User: The target is the ubiquitin-like domain-containing protein from Blepharisma stoltei.

Target sequence: MASVCFIFPNSSQKLEAEISGELTIRSVKQDLLSKRWPQDQISREKVDSLRFFCMGKELQDDQKLRDYSLPDTNVPIPIHVHIIKTSITRPESHGDGKWCCSCQMF

Starting nanobody, numbered sequentially along its chain: QVQLQESGGGLVQAGGSLRLSCAASAAGLRVEYMGWYRQAPGKERAAAAAAWSDGTTHAADSVKGRFTISRDNAKNTVYLQMNSLKPEDTAVYYCAADVYDGGYNFYWGQGTQVTVSS

Computed backbone of the complex, before any changes:
Amino acid sequence: MASVCFIFPNSSQKLEAEISGELTIRSVKQDLLSKRWPQDQISREKVDSLRFFCMGKELQDDQKLRDYSLPDTNVPIPIHVHIIKTSITRPESHGDGKWCCSCQMF
Amino acid sequence: QVQLQESGGGLVQAGGSLRLSCAASAAGLRVEYMGWYRQAPGKERAAAAAAWSDGTTHAADSVKGRFTISRDNAKNTVYLQMNSLKPEDTAVYYCAADVYDGGYNFYWGQGTQVTVSS
């Protein structure tokens, strides 16, 4: 297990977490978005992707956390989270059609 | 380019104390994290303590209650007060800093030797 601290842009709060070193960076990003996303950030549905920066390097999605030789657990290492936002443009008003911007049609 | 300057290492008897200092030449830059790592002979480098810009600190379980990290944000300087030293604390101690200087750069010091005799 690696002890990490996620640092978010425009937030005064850090997020401490214990992450398995066997997880891929892609899996860590997915877990952050689905289970740990801070409420003071933009809505997770507006997030297109995340970039992680740790110890001067961008962490690559297909690599494992342990591939970066992170120190032992219980002293967190900073991971900077860079958020890439989606751009969703969809007409809200349609004369006869009804659906929302963020919903799927049946 | 940021440089880290450690000082305060040396030889001390078991039960003694040392205070390490590390200054980062990072004036005008945001330093989110400063920490101390140590590497004993034949072992991997391991984190001993960390101090964050918001005042939060952490210490490894092996040194809790004996080592205290503190930080002067105005001077970009971190201190490690080491009390009740044991022979197993013998290591090279490295300072580390996470500095935002237009990118996300992480820097290491050259290390300072701490030797605790029994």

Expert: All structures and outcomes here are computed predictions, with no binding measurements behind them.

User: What does p.Asp54Tyr + p.Asn105Thr do to the nanobody?

Expert: This candidate is predicted to bind much more weakly, so the starting design remains the parent. Asp54 in CDR2 forms a salt bridge with target Lys14, while Asn105 in CDR3 has no lasting contact. Losing the charge pair may matter, but the candidate cannot be placed reliably on the target, and neither swap is tested alone.

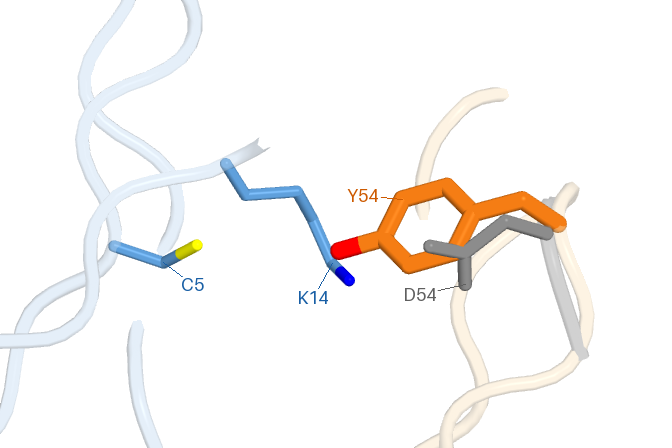
The p.Asp54Tyr swap is overlaid on the parent's pose near target Cys5 and Lys14, with the old side chain gray, the new one orange and target residues blue. Throughout, dashed lines are the polar contacts of just the one model drawn; only those that persist from model to model count as bonds in the text.

User: What about p.Phe106Trp?

Expert: It is predicted to strengthen binding and is carried forward. Phenylalanine at this CDR3 position rests against target Met55. Tryptophan keeps that contact and also reaches target Pro78, so its larger ring system probably covers more of this nonpolar patch.

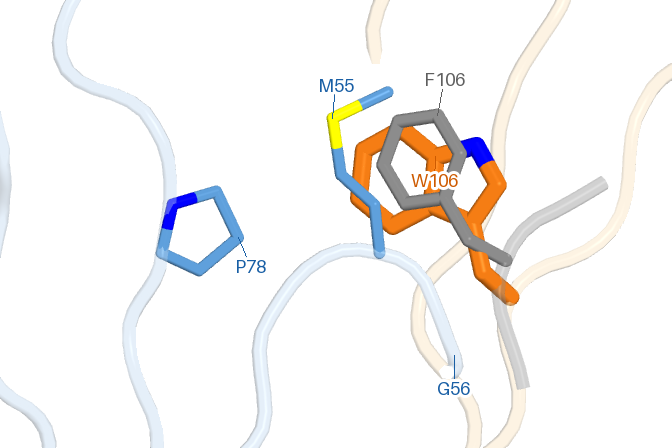
The p.Phe106Trp swap is shown with target Met55, Gly56 and Pro78.

User: How does p.Thr56Gln + p.Tyr104Leu fare?

Expert: The pair is predicted to weaken binding, and the parent stays. In CDR2, Gln56 preserves threonine's hydrogen bond to target Lys14. In CDR3, Leu104 meets target His80, as tyrosine does, and adds target Phe53. Losing the aromatic ring may be costly, though the two effects cannot be separated.

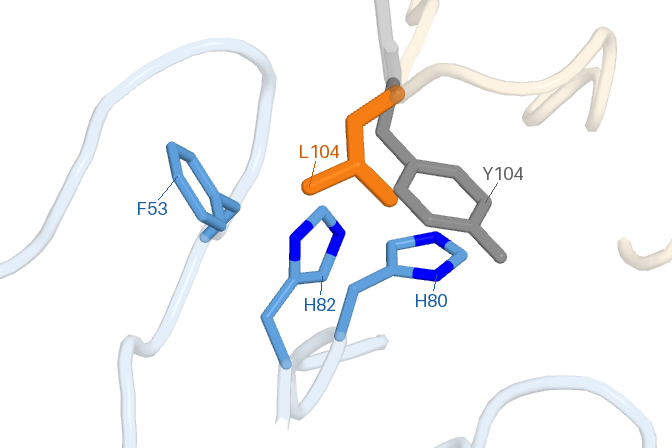
The p.Tyr104Leu swap is shown with target Phe53, His80 and His82.

User: And p.Gly103Arg + p.Tyr104Trp?

Expert: This candidate is predicted to bind more tightly and becomes the parent. Neither glycine nor arginine at CDR3 position 103 holds a steady contact here, while Trp104 takes over tyrosine's place against target His80. A broader ring may suit that histidine, but this pair alone cannot assign the credit.

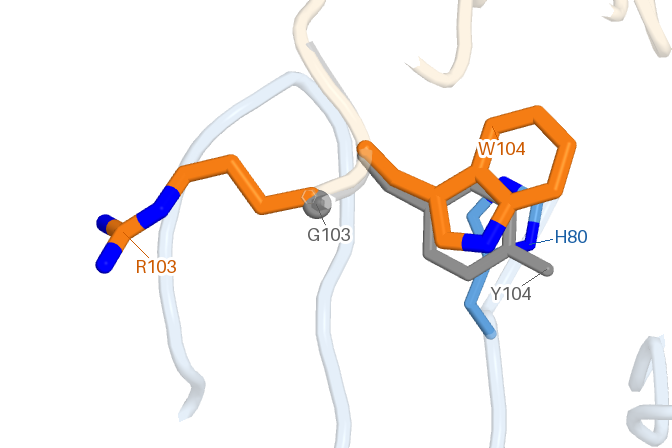
The swaps p.Gly103Arg + p.Tyr104Trp are shown with target His80.

User: What happens with p.Arg30Val?

Expert: The swap is predicted to strengthen binding, so it is kept. Neither side chain at this CDR1 position engages the target consistently, and the contacts do not explain the gain.

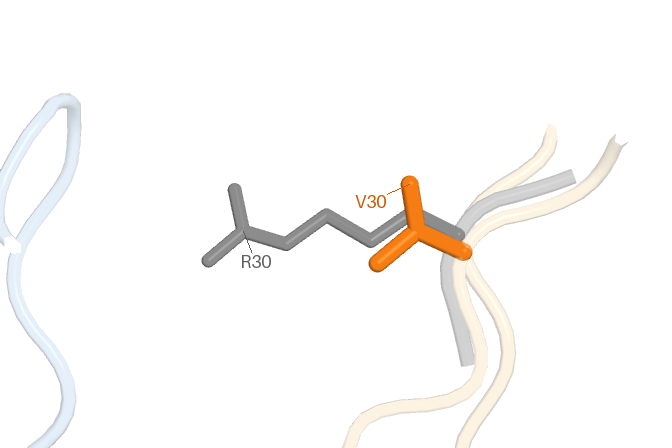
The p.Arg30Val swap is shown with no target residue near enough to draw.

User: What is the effect of p.Trp52Tyr?

Expert: The candidate is predicted to bind more tightly and is the new parent. Tryptophan at this CDR2 position lies against target Cys5, Ile7, Lys14, Pro76 and Pro78. Tyrosine trades the Pro76 packing for a hydrogen bond to that residue's backbone and keeps the rest. This polar anchor may outweigh the hydrogen bonds lost elsewhere, from binder Thr56 to target Lys14 and from binder Trp104 to target His80.

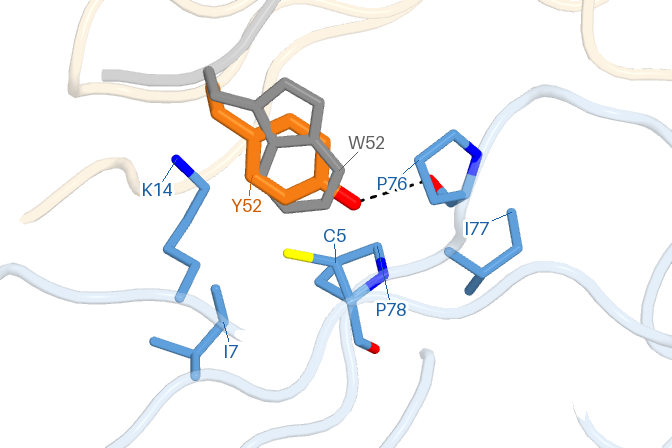
The p.Trp52Tyr swap is shown with target Cys5, Ile7, Lys14, Pro76, Ile77 and Pro78.

User: How about p.Tyr33Gly?

Expert: It is predicted to weaken binding sharply and is dropped. Tyr33 in CDR1 sits against target Pro78, whereas the glycine candidate finds no dependable binding position. Aromatic rings pack well against proline, so removing the side chain probably leaves a gap and may loosen the loop.

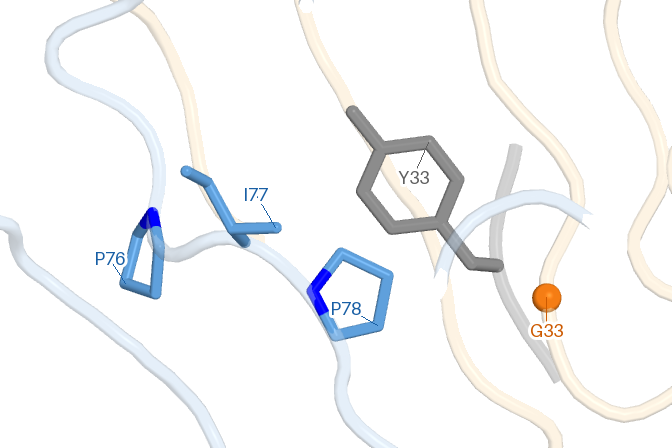
The p.Tyr33Gly swap is shown with target Pro76, Ile77 and Pro78.

User: What does p.Trp104Ser do?

Expert: This candidate is predicted to bind more weakly, so Trp104 stays. Serine gives up target His80, instead touching target Phe53 and hydrogen bonding to the backbone of target Gly56. Binder Asp98 and Tyr100 gain contacts with target Pro78 and His80, respectively, but these apparently cannot replace the large ring.

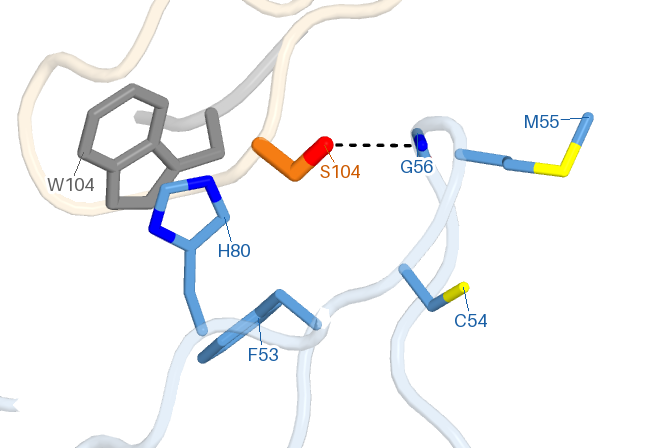
The p.Trp104Ser swap is shown with target Phe53, Cys54, Met55, Gly56 and His80.

User: And p.Trp104Leu at the same position?

Expert: Leucine is predicted to weaken binding greatly and is not kept. It retains target His80 and adds target Phe53 and His82, while binder Thr56 regains its hydrogen bond to target Lys14. Those contacts do not explain the loss, or why it exceeds serine's. A flat aromatic face may matter more here than hydrophobicity alone.

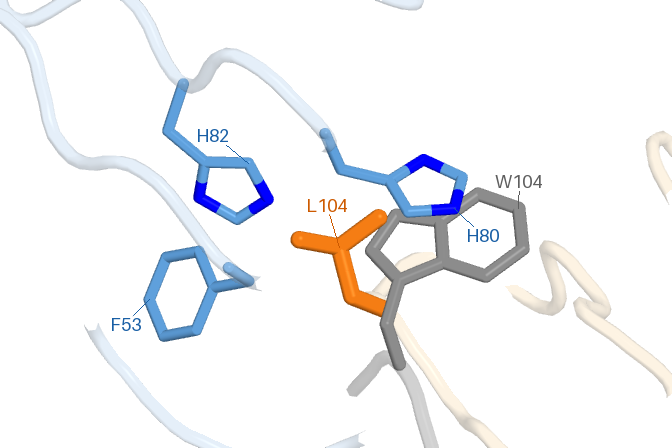
The p.Trp104Leu swap is shown with target Phe53, His80 and His82.

User: What comes of p.Thr56Met?

Expert: Predicted binding is about the same, and the parent is retained. Thr56 only grazes target Lys14 and Glu16, and methionine just brushes the latter. Target Lys14 gains a salt bridge with binder Glu32 and contact with binder Asp54, without clear benefit. Position 56 appears peripheral in this parent.

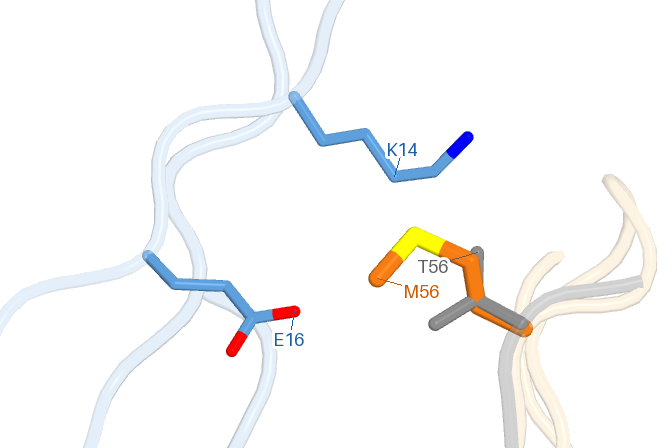
The p.Thr56Met swap is shown with target Lys14 and Glu16.

User: How does p.Tyr52Trp + p.Trp104His compare?

Expert: It is predicted to bind far more weakly and is set aside. The swaps replace Tyr52, which hydrogen bonds to the backbone of target Pro76, and shrink the ring facing target His80. No reliable complex emerges. The earlier comparison at position 52 favors tyrosine, but histidine's share of the loss is unknown.

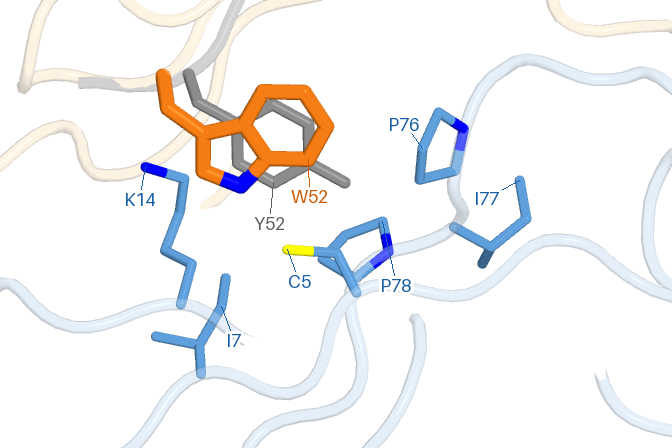
The p.Tyr52Trp swap is shown with target Cys5, Ile7, Lys14, Pro76, Ile77 and Pro78.

User: What about p.Asp98Met?

Expert: This swap is predicted to weaken binding severely, so aspartate stays. Asp98 in CDR3 both touches and hydrogen bonds to target His80, while the methionine candidate's placement is uncertain. A short carboxylate probably gives the histidine a polar partner that a longer, nonpolar chain cannot replace.

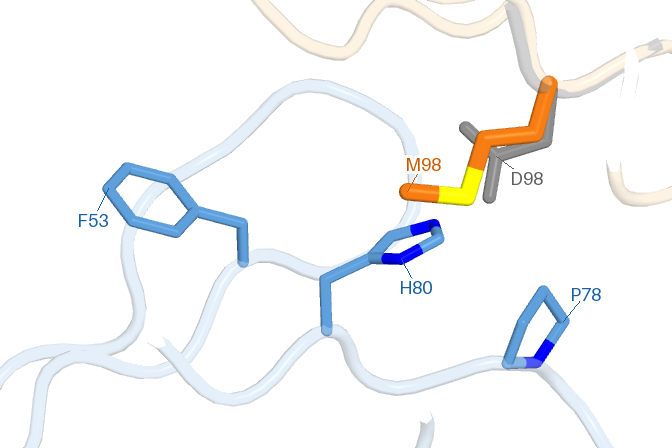
The p.Asp98Met swap is overlaid on the parent's pose near target Phe53, Pro78 and His80.

User: What happens with p.Arg103Gly?

Expert: Predicted binding is essentially unchanged, and the parent keeps arginine. In this parent, Arg103 hydrogen bonds to the backbone of target Gly56. Glycine loses that bond, while binder Glu32 and Asp54 gain contacts with target Lys14. Arginine seems dispensable, which suggests that Trp104 drives the earlier paired gain.

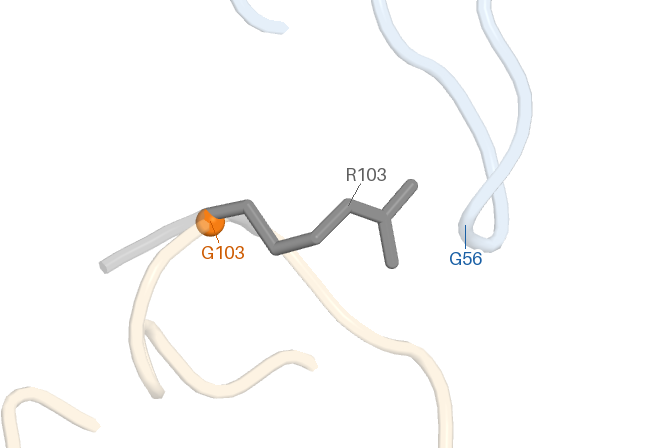
The p.Arg103Gly swap is shown with target Gly56.

User: And p.Trp106Tyr?

Expert: The candidate is predicted to bind much more weakly, leaving the parent in place. Tyrosine still meets target Met55 but misses target Pro78, just as phenylalanine does. This supports the idea that spanning both residues takes tryptophan's fused rings.

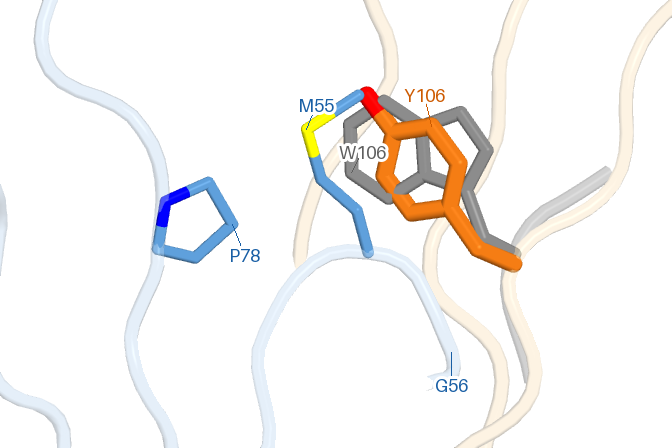
The p.Trp106Tyr swap is shown with target Met55, Gly56 and Pro78.

User: How does p.Tyr33Phe fare?

Expert: It is predicted to bind about as tightly as the parent and is not adopted. Either ring rests on target Pro78, and binder Glu32 and Asp54 again pick up contacts with target Lys14. Together with the glycine result, this suggests that the ring matters and the hydroxyl is optional.

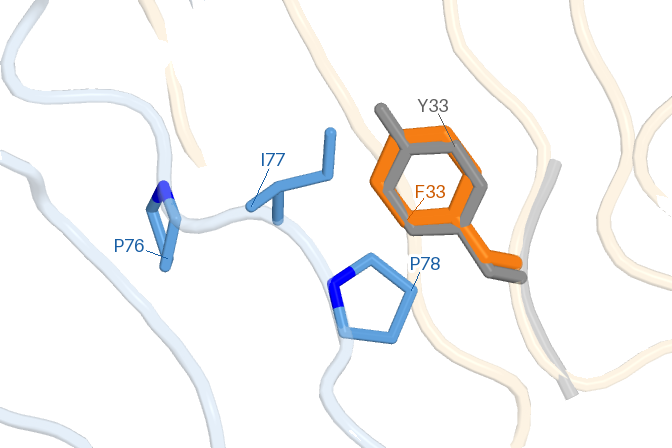
The p.Tyr33Phe swap is shown with target Pro76, Ile77 and Pro78.

User: What does p.Tyr52Arg do?

Expert: Arginine is predicted to weaken binding greatly, so tyrosine stays. Tyr52 covers target Cys5, Ile7, Lys14 and Pro78 and bonds to the target backbone, whereas this candidate has no trustworthy docked arrangement. A flexible, positive side chain probably suits neither the nonpolar patch nor the nearby lysine.

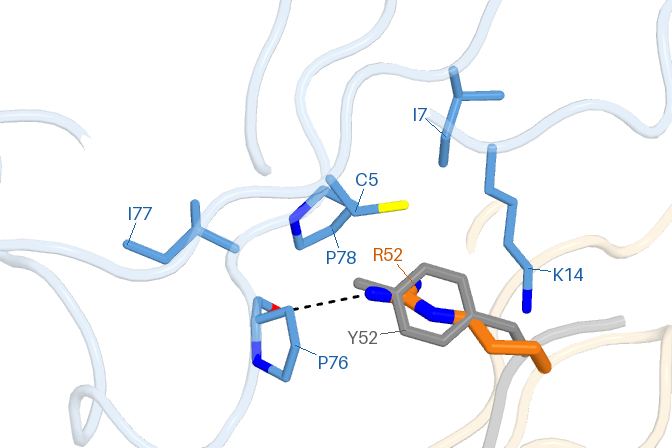
The p.Tyr52Arg swap is shown with target Cys5, Ile7, Lys14, Pro76, Ile77 and Pro78.

User: Which design is best overall?

Expert: The one carrying p.Arg30Val + p.Trp52Tyr + p.Gly103Arg + p.Tyr104Trp + p.Phe106Trp. It is predicted to bind far more tightly than the starting nanobody, with a confidently modelled interface.

Final sequence: QVQLQESGGGLVQAGGSLRLSCAASAAGLVVEYMGWYRQAPGKERAAAAAAYSDGTTHAADSVKGRFTISRDNAKNTVYLQMNSLKPEDTAVYYCAADVYDGRWNWYWGQGTQVTVSS

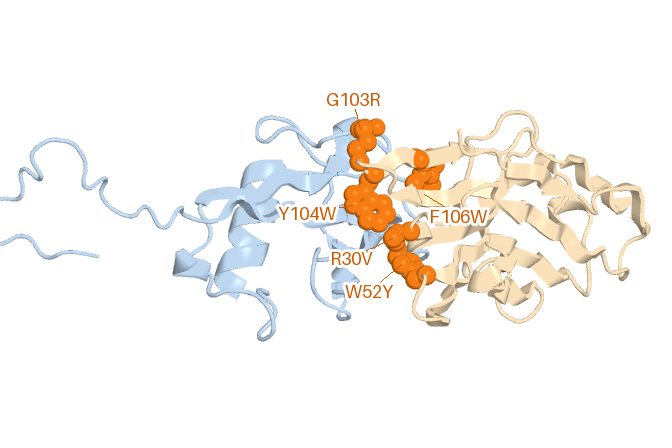
The whole final complex is shown with the target pale blue, the binder pale orange and side chains that differ from the start as orange spheres.

User: What does this target want from a binder?

Expert: The predictions favor aromatic side chains matched to each site. These are tyrosine at binder position 52, combining packing with a backbone hydrogen bond; tyrosine or phenylalanine at 33 against target Pro78; and tryptophan at 106 across target Met55 and Pro78. Target His80 appears best served by binder Trp104 together with the polar Asp98.

Keeping binder Asp54 opposite target Lys14 looks prudent, though its effect is not isolated. Valine is favored at binder position 30 for unclear reasons, while 56 tolerates methionine and 103 glycine.

The predictions argue against removing the ring at binder position 33, placing arginine at 52 or methionine at 98, and shrinking either tryptophan at 104 or 106, even when the replacement touches more of the target.